# Redesigning a minibinder for MraZ

The target is the transcriptional regulator MraZ from unclassified Pelagibacteraceae.

Target sequence: MIMFLSSFFGIIDSKNRIAIPSSYRATIKETKEKVYLFKSLKYPCLEIHLASKINSLVKSFDEKDFFSKKNDHFKTAILSDLEEINIDNDGRFTLRETHQLFSKIKKEILFIGKGNHFEIWQQDLGEKHKLESRKKFK

Starting binder: LFELFKEFKDDHHIDYLLSIMKEVMSDSEEDFEKYAKRLAKYYKKNGDEGLFDFFMELLKEYFENENQ

Computed backbone of the complex, before any changes:
Amino acid sequence: MIMFLSSFFGIIDSKNRIAIPSSYRATIKETKEKVYLFKSLKYPCLEIHLASKINSLVKSFDEKDFFSKKNDHFKTAILSDLEEINIDNDGRFTLRETHQLFSKIKKEILFIGKGNHFEIWQQDLGEKHKLESRKKFK
Amino acid sequence: LFELFKEFKDDHHIDYLLSIMKEVMSDSEEDFEKYAKRLAKYYKKNGDEGLFDFFMELLKEYFENENQ
Repeated sequence: MIMFLSSFFGIIDSKNRIAIPSSYRATIKETKEKVYLFKSLKYPCLEIHLASKINSLVKSFDEKDFFSKKNDHFKTAILSDLEEINIDNDGRFTLRETHQLFSKIKKEILFIGKGNHFEIWQQDLGEKHKLESRKKFK
Repeated sequence: LFELFKEFKDDHHIDYLLSIMKEVMSDSEEDFEKYAKRLAKYYKKNGDEGLFDFFMELLKEYFENENQ
């Protein structure tokens, strides 16, 4: 079973690299899947997803509106922003400037597990999101 | 509309959603301006709270008008 749980503190280093938490790296390695990063549509954070999730997303587009020009434009807007990330032997990848600007990450990071994927937040924004989520649950 | 983009240029989440909307509505600048203005007004009032849900409502409305 693929599960990204808990939350973890992190930092971006002077070479713009981010170390993925060891438990998340172990989960990715077990799946042997490529992973993709993209800007979250729902939150001001970044998301890391497995390739199988991306394949499911693409299939859902084809099933719902297979002849619409609007669907083709929507697929372009979403899929063209995906970046396959390469995790090195030290468990790091380089965060591009466009993603740093989007997330407002300058140093401190909060990773938040969401089950089948995880999110990368600027720390203060991520902590606020966790607090707001707990309030809505109650 | 151009003035609304200038106002939000440093707010990357709203700017990202607006860029998606522009691509989706690339065949009609009139539709893009109409819906982008509504999204920007929502954001100015509410910030990120509910912004994605409202964005999806606007897209749904746009897609439903195509099917008429």

All structures and outcomes here are computed predictions, not laboratory measurements.

## Trial 1: F52Q

Would the F52Q variant be expected to bind less well than the starting design?

Prediction: Yes, less well. Binder position 52, in helix 4, trades an aromatic ring for a polar amide. Neither design can be placed reliably on the target, so contacts cannot explain the loss. The starting design remains the running best.

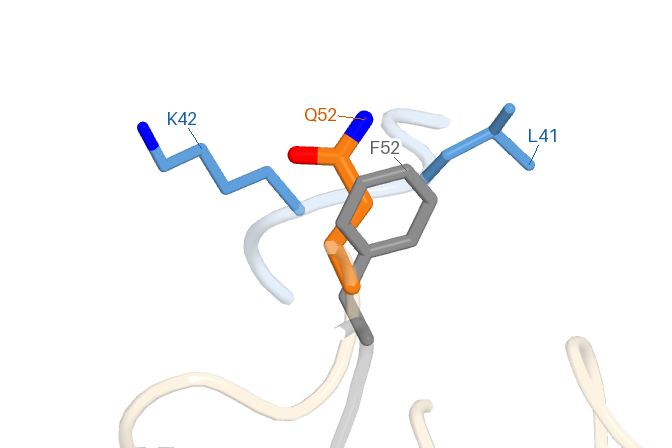
F52Q beside target Leu41 and Lys42, with the old side chain gray, the new one orange and target residues blue. Here and below, any dashes link polar atoms that lie close in one sampled model; the text counts only contacts that most of the models share.

## Trial 2: H12P/F52Y/N67D

Can the H12P/F52Y/N67D variant, as modelled, out-bind the running best?

Prediction: Yes, by a wide margin. The binder now takes up a well-defined position. Its Pro12, in helix 2, rests against target Phe102 and Lys104, and its Tyr52 lies on target Leu41 and Lys42. Asp67, in the binder's terminal loop, forms a salt bridge with target Lys70. No single change can be credited yet, and all three carry forward.

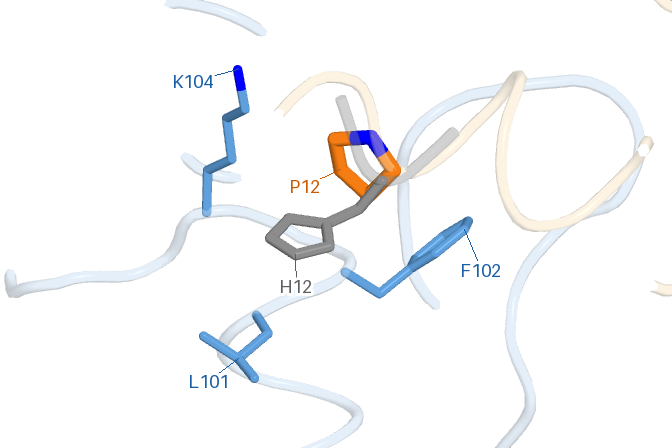
H12P beside target Leu101, Phe102 and Lys104.

## Trial 3: F55Y

Is predicted binding better after F55Y, or not?

Prediction: Not better; far worse. Binder Phe55, in helix 4, only grazes target Phe74, yet with tyrosine here the binder has no reliable placement. The added hydroxyl may land in a nonpolar space without a hydrogen-bond partner. Phe55 stays.

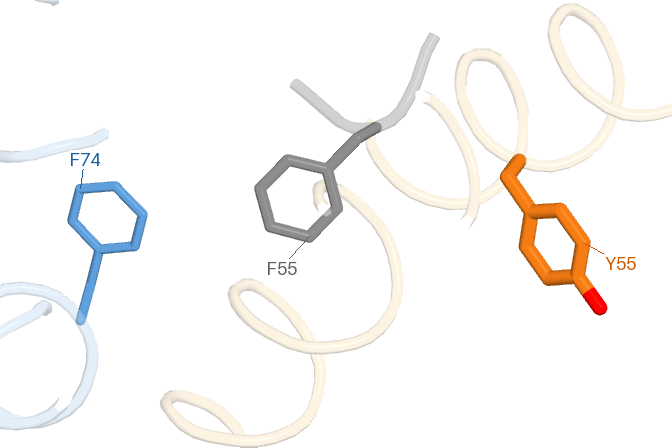
F55Y near target Phe74, with the variant overlaid on the earlier design's pose.

## Trial 4: F63P

Would the F63P variant be expected to bind less well than the running best?

Prediction: No, about as well. Binder Phe63, in helix 4, leans on target Phe67, whereas proline makes no lasting contact. The binder's Asp67 salt bridge also disappears. New contacts may compensate: binder His13 meets target Lys42, binder Val24 meets target Lys70, and binder Glu23 hydrogen-bonds to target His73. The change is not kept.

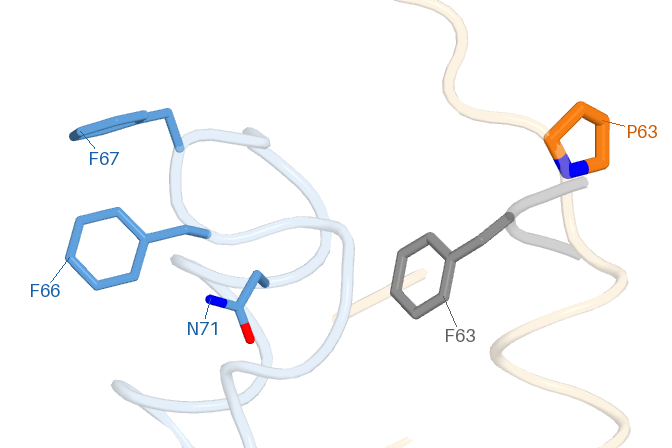
F63P near target Phe66, Phe67 and Asn71.

## Trial 5: Y16H

Can the Y16H variant, as modelled, out-bind the running best?

Prediction: Yes, it can. Binder Tyr16, in helix 2, touches target Lys39, Leu41 and Phe102. Histidine keeps only Lys39 and Phe102, and binder Ile20 loses touch with target Phe74. These losses do not explain the gain, though a smaller polar ring may fit more easily here. His16 carries forward.

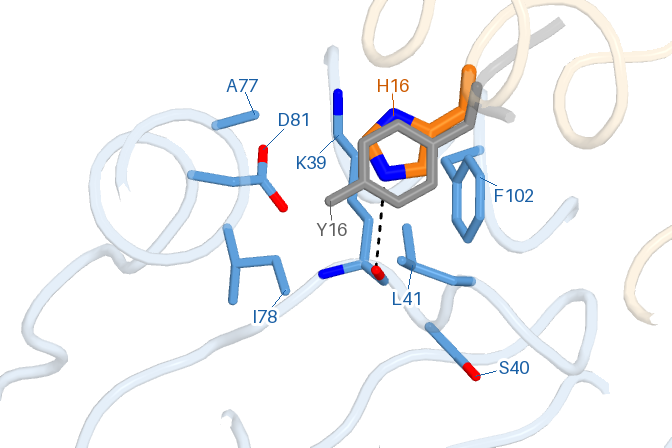
Y16H among target Lys39, Leu41, Asp81 and Phe102.

## Trial 6: H13Y/H16Y/E23T

Is predicted binding better after H13Y/H16Y/E23T, or not?

Prediction: Not better; about the same. All three changes lie in binder helix 2. Tyr13 keeps histidine's contacts with target Leu41 and Tyr43 and adds target Lys42, Pro44 and Phe102. Binder Tyr16 regains target Leu41 and hydrogen-bonds to the target's Asp81 and Lys39 backbone. Binder Thr23 touches target Ala77, as glutamate does. The richer interface brings no net benefit, perhaps because the changes offset one another. None is kept.

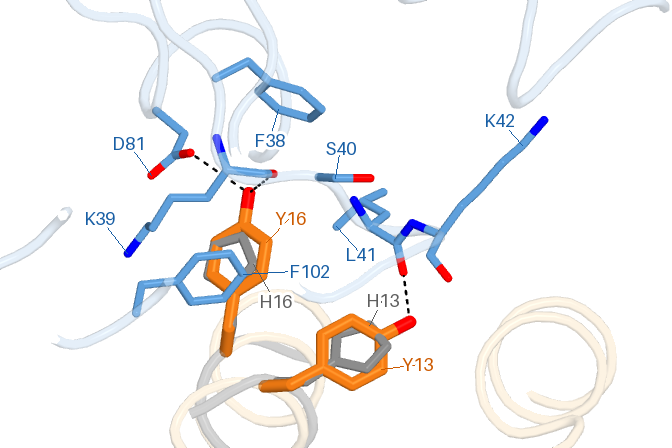
H13Y/H16Y beside target Lys39, Leu41, Lys42, Asp81 and Phe102.

## Trial 7: Y52F

Would the Y52F variant be expected to bind less well than the running best?

Prediction: Yes, less well. Without its hydroxyl, the binder's ring still meets target Leu41 and Lys42 but no longer reaches target Phe61. Binder Leu59 and Lys60 part from target Phe67, and binder Glu49 approaches the like-charged target Glu132, although binder Ile20 gains target Phe74 and Ile78. The hydroxyl may help seat helix 4. Tyr52 stays.

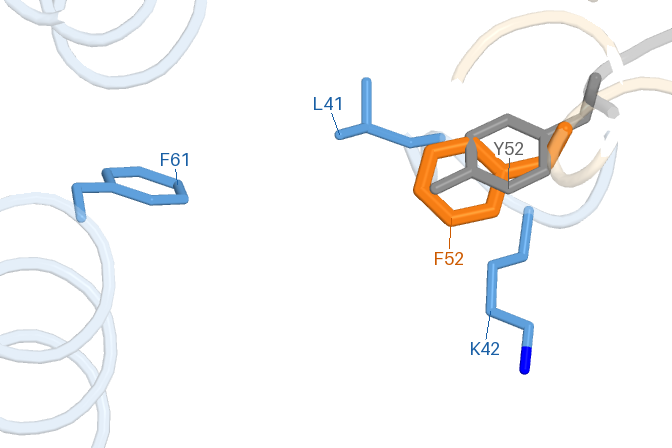
Y52F beside target Leu41, Lys42 and Phe61.

## Trial 8: F63Q

Can the F63Q variant, as modelled, out-bind the running best?

Prediction: No, it falls short. In the running best, binder Phe63 lies against target Phe66, Phe67 and Lys70; glutamine keeps only the phenylalanines. Binder Tyr52 loses target Phe61 and binder Lys60 loses target Phe67, while binder Met56 gains target Phe66. A polar amide may suit this aromatic patch poorly, though the earlier tie with proline suggests an aromatic ring is not essential. Phe63 stays.

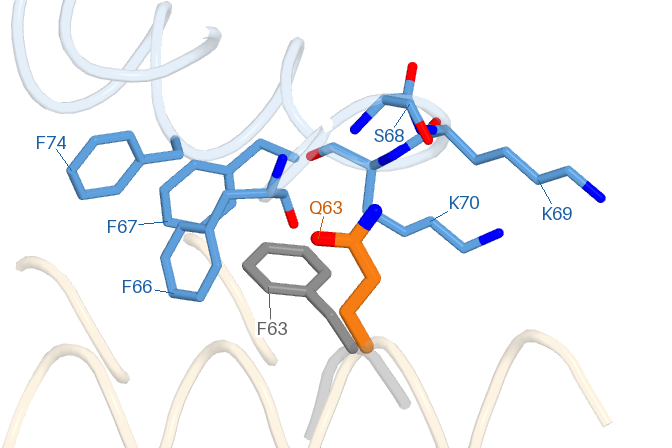
F63Q beside target Phe66, Phe67 and Lys70.

## Trial 9: P12I/K60W/E66Q

Is predicted binding better after P12I/K60W/E66Q, or not?

Prediction: Not better; much worse. Before the changes, binder Pro12 touches target Phe102 and Lys104, binder Lys60 in helix 4 touches target Phe66 and Phe67, and the binder's loop residue Glu66 has no regular partner. Afterward, no dependable complex emerges, and the blame cannot be divided. All three changes are dropped.

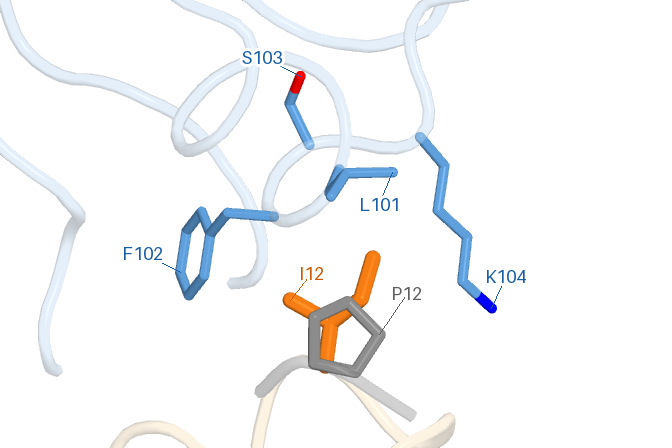
P12I near target Leu101, Phe102 and Lys104.

## Trial 10: E23Q

Would the E23Q variant be expected to bind less well than the running best?

Prediction: No, about as well. Binder residue 23 rests on target Ala77 either way. Glutamine's amide adds a hydrogen bond to that residue's backbone, but trading a charge for this bond appears to matter little. Glu23 stays.

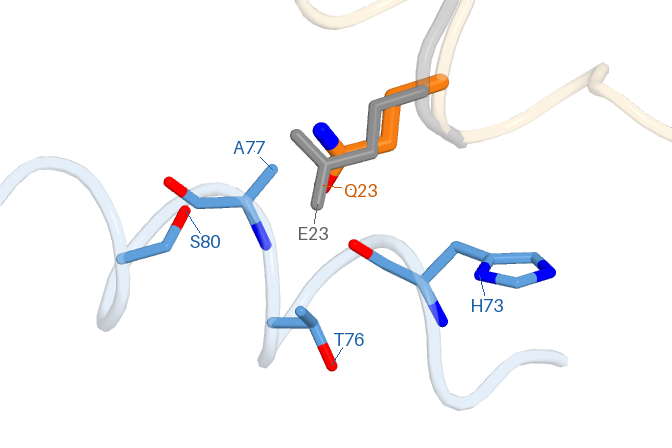
E23Q near target His73, Ala77 and Ser80.

## Trial 11: H16F/I20V/V24H

Can the H16F/I20V/V24H variant, as modelled, out-bind the running best?

Prediction: No, it falls far short. These positions line one face of binder helix 2, where His16 meets target Lys39 and Phe102, Ile20 meets target Leu41 and Ala77, and Val24 meets target Phe74. The variant finds no convincing position. Shortening one nonpolar side chain and making another polar may spoil this face, but no change is tested alone. None is kept.

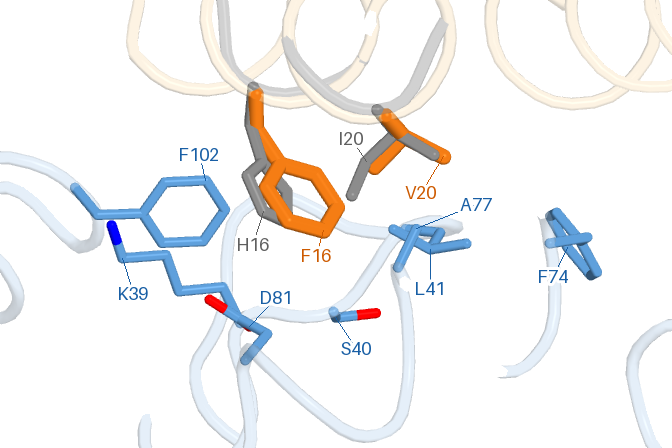
H16F/I20V overlaid on the earlier design's pose, near target Lys39, Leu41, Ala77 and Phe102.

## Trial 12: H13Y

Is predicted binding better after H13Y, or not?

Prediction: Better, yes. Binder His13 hydrogen-bonds to the target's Leu41 backbone and touches its Leu41 and Tyr43. Tyrosine retains these contacts, adds a bond to the target's Lys42 backbone, and spreads across its Lys42, Pro44 and Phe102. Binder Glu66 also gains a hydrogen bond to target Asn71.

The longer side chain probably fills this site more fully, which suggests that its companion changes mask its benefit in trial 6. Tyr13 carries forward.

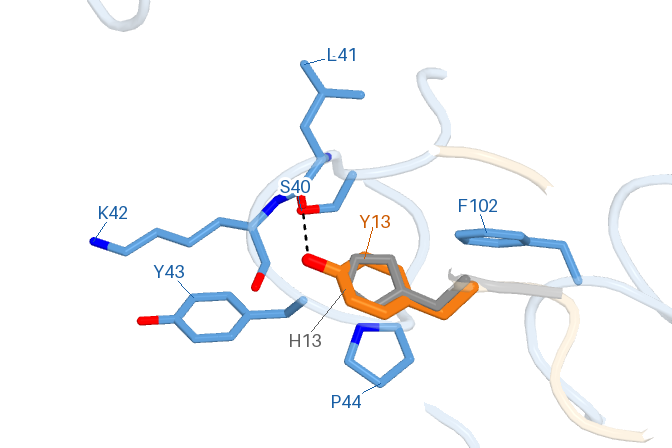
H13Y among target Leu41, Lys42, Tyr43, Pro44 and Phe102.

## Trial 13: Y13W/D48N/Y52L

Would the Y13W/D48N/Y52L variant be expected to bind less well than the running best?

Prediction: Yes, far less well. The variant replaces both binder tyrosines that touch target Leu41 and Lys42, and its placement becomes uncertain. Binder Asp48, in a loop, has no consistent target contact, so the tyrosines are the likelier, though unproven, source of the loss. The running best stands.

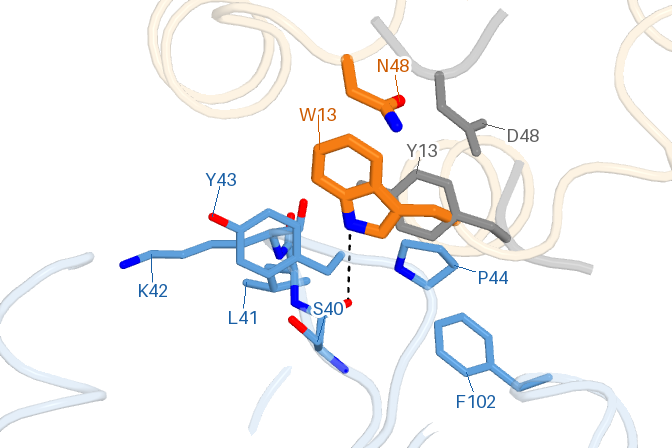
Y13W/D48N, shown with target Leu41, Lys42, Tyr43 and Phe102.

## Trial 14: H16W

Can the H16W variant, as modelled, out-bind the running best?

Prediction: No, it falls short. Tryptophan keeps binder His16's contacts with target Lys39 and Phe102, and adds the target's Leu41, Asp81 and a hydrogen bond to its Ser40 backbone. Binder Ile20 gains target Phe74, and binder Glu23 gains target His73. However, binder Phe63 leaves target Phe74, and binder Glu66 loses its bond to target Asn71. The bulky ring may shift the binder at the expense of its far end. His16 stays.

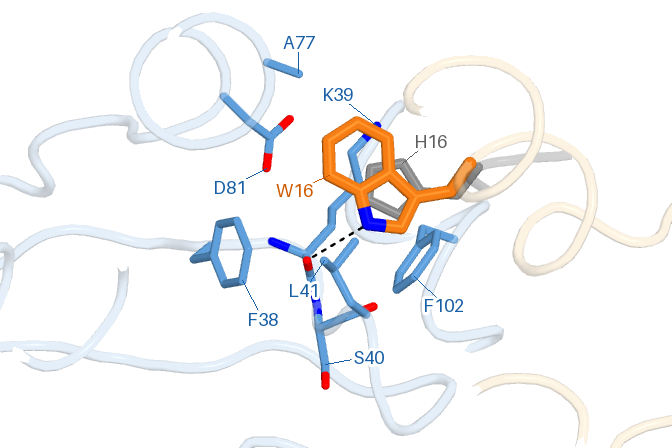
H16W among target Lys39, Ser40, Leu41, Asp81 and Phe102.

## Trial 15: L17K/E23D/L59I

Is predicted binding better after L17K/E23D/L59I, or not?

Prediction: Not better; far worse. At binder position 17, in helix 2, lysine replaces leucine's nonpolar contact with target Leu41 with a hydrogen bond to that residue's backbone. Binder Asp23 scarcely reaches target Ala77, and binder Ile59 keeps target Phe74 but loses target Phe67. Binder Tyr13 and His16 also lose some contacts with the target's Lys39 to Lys42 stretch. A charge beside that nonpolar leucine is one plausible cause among several. None of the changes is kept.

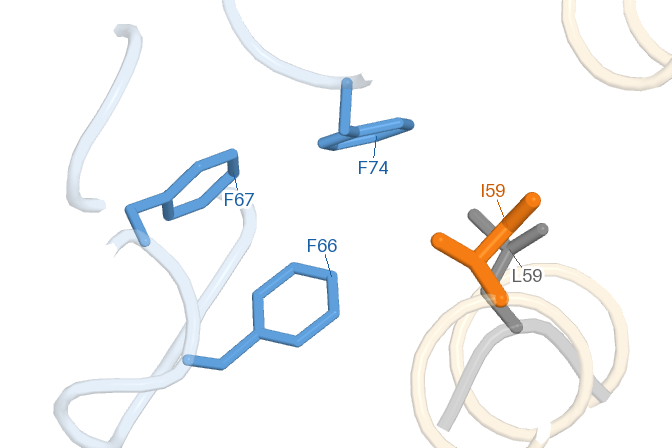
L59I near target Phe66, Phe67 and Phe74.

## Trial 16: A36G

Would the A36G variant be expected to bind less well than the running best?

Prediction: No, about as well. Binder position 36, in helix 3, makes no sustained target contact as either residue, which probably explains the tolerance. Binder Phe63 loses target Phe74 at no evident cost. Ala36 stays.

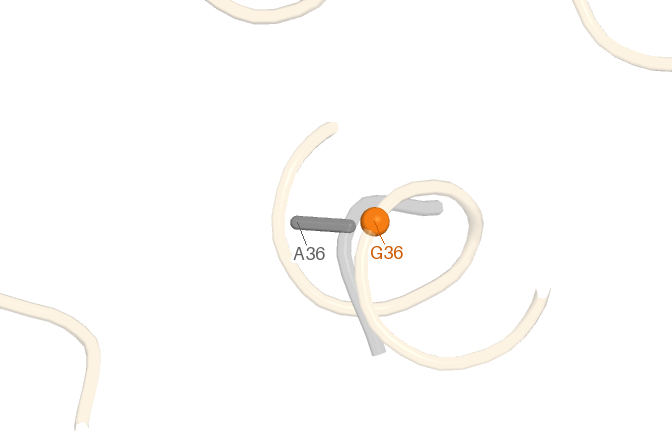
A36G, with no target residue near enough to show.

## Trial 17: Y13E/L59I/K60F

Can the Y13E/L59I/K60F variant, as modelled, out-bind the running best?

Prediction: No, it falls far short. The changes affect two regions: binder Tyr13 against the target's Leu41 to Pro44 loop, and binder Leu59 and Lys60 against the patch of target Phe66, Phe67 and Phe74. No trustworthy arrangement remains. Glutamate probably cannot replace tyrosine's broad ring, but the helix 4 changes may also contribute. All three are dropped.

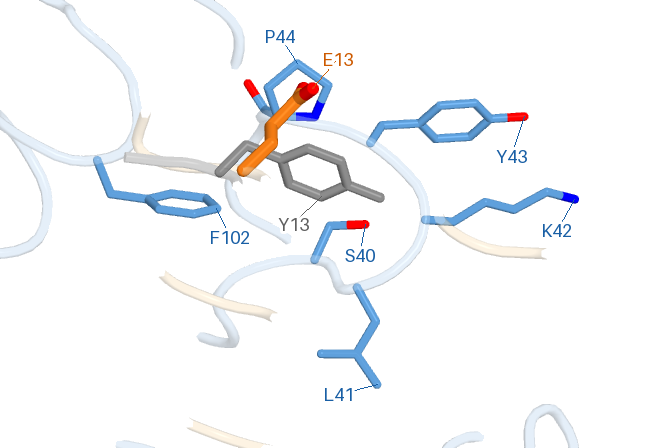
Y13E overlaid on the earlier design's pose, near target Leu41, Lys42, Tyr43 and Phe102.

## Trial 18: E66L

Is predicted binding better after E66L, or not?

Prediction: Better, yes. Glu66, in the binder's terminal loop, hydrogen-bonds to target Asn71, whereas leucine only brushes target Lys70 and Asn71. The contacts do not account for the improvement. Leu66 carries forward.

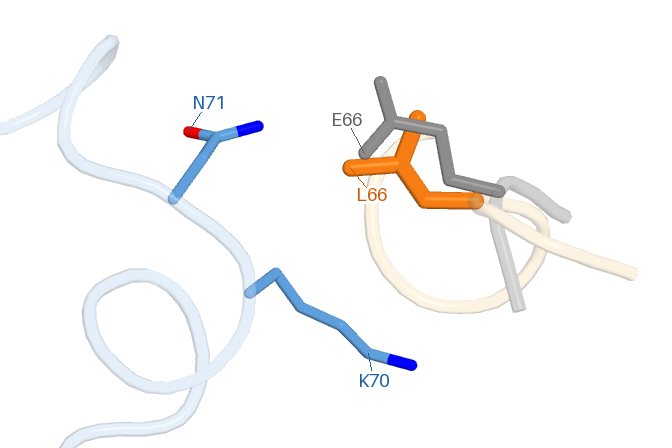
E66L beside target Lys70 and Asn71.

## Trial 19: D10W/P12M/F63V

Would the D10W/P12M/F63V variant be expected to bind less well than the running best?

Prediction: Yes, far less well. Binder loop position 10 loses its faint contact with target Lys104. Binder Met12 also loses that lysine while keeping target Leu101 and Phe102, and binder Val63 keeps target Phe66 and Phe67 but loses target Lys70. Gains elsewhere, including a salt bridge from binder Asp11 to target Lys104, apparently do not compensate. No change can be singled out, and none is kept.

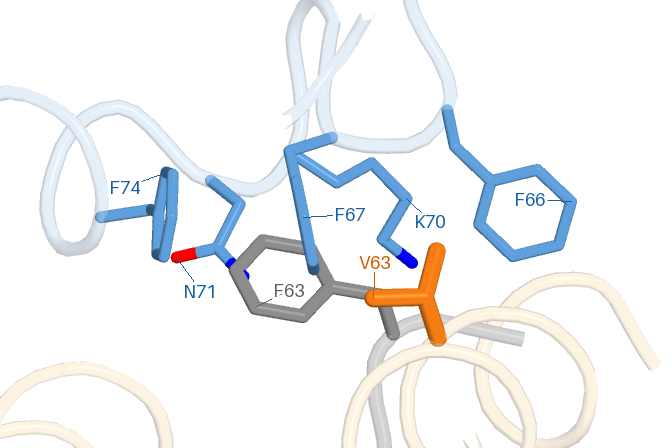
F63V near target Phe66, Phe67 and Lys70.

## The final design: H12P/H13Y/Y16H/F52Y/E66L/N67D

The overall best comes from trial 18. It has a confidently modelled interface and is predicted to bind far better than the starting design.

Final binder: LFELFKEFKDDPYIDHLLSIMKEVMSDSEEDFEKYAKRLAKYYKKNGDEGLYDFFMELLKEYFENLDQ

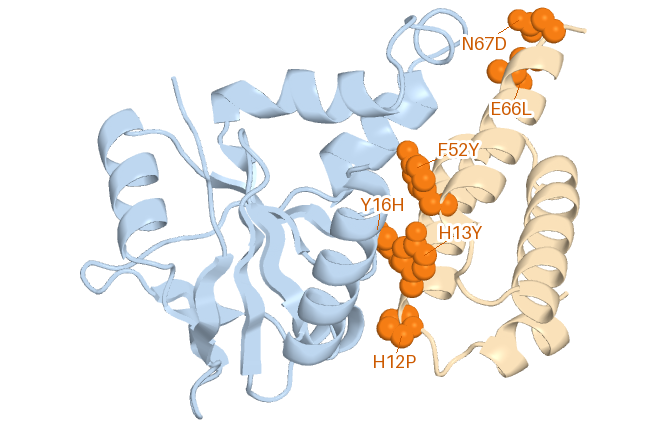
The final complex, with the target pale blue, the binder pale orange and side chains that differ from the start as orange spheres.

## What MraZ wants from a binder

The predictions favor a binder that covers two target patches. At the first, formed by target Lys39 to Pro44 and Phe102, they favor tyrosine at binder position 13, which combines broad packing with hydrogen bonds to the target backbone. They also prefer compact histidine at binder position 16, and tyrosine over phenylalanine at 52. Single changes support all three. Binder Pro12, Leu17 and Ile20 add nonpolar contacts, though they are tested only in combinations.

At the second patch, target Phe66, Phe67 and Phe74, the favored design presents nonpolar side chains: binder Val24, Met56, Leu59 and Phe63. Nearby, leucine is preferred over glutamate at binder position 66, for unclear reasons.

In the binder, the predictions argue against tyrosine at 55, glutamine at 52 or 63, and large rings at 16. They also caution against choosing a side chain merely because it adds contacts, since extra packing or hydrogen bonds can leave predicted binding unchanged or worse.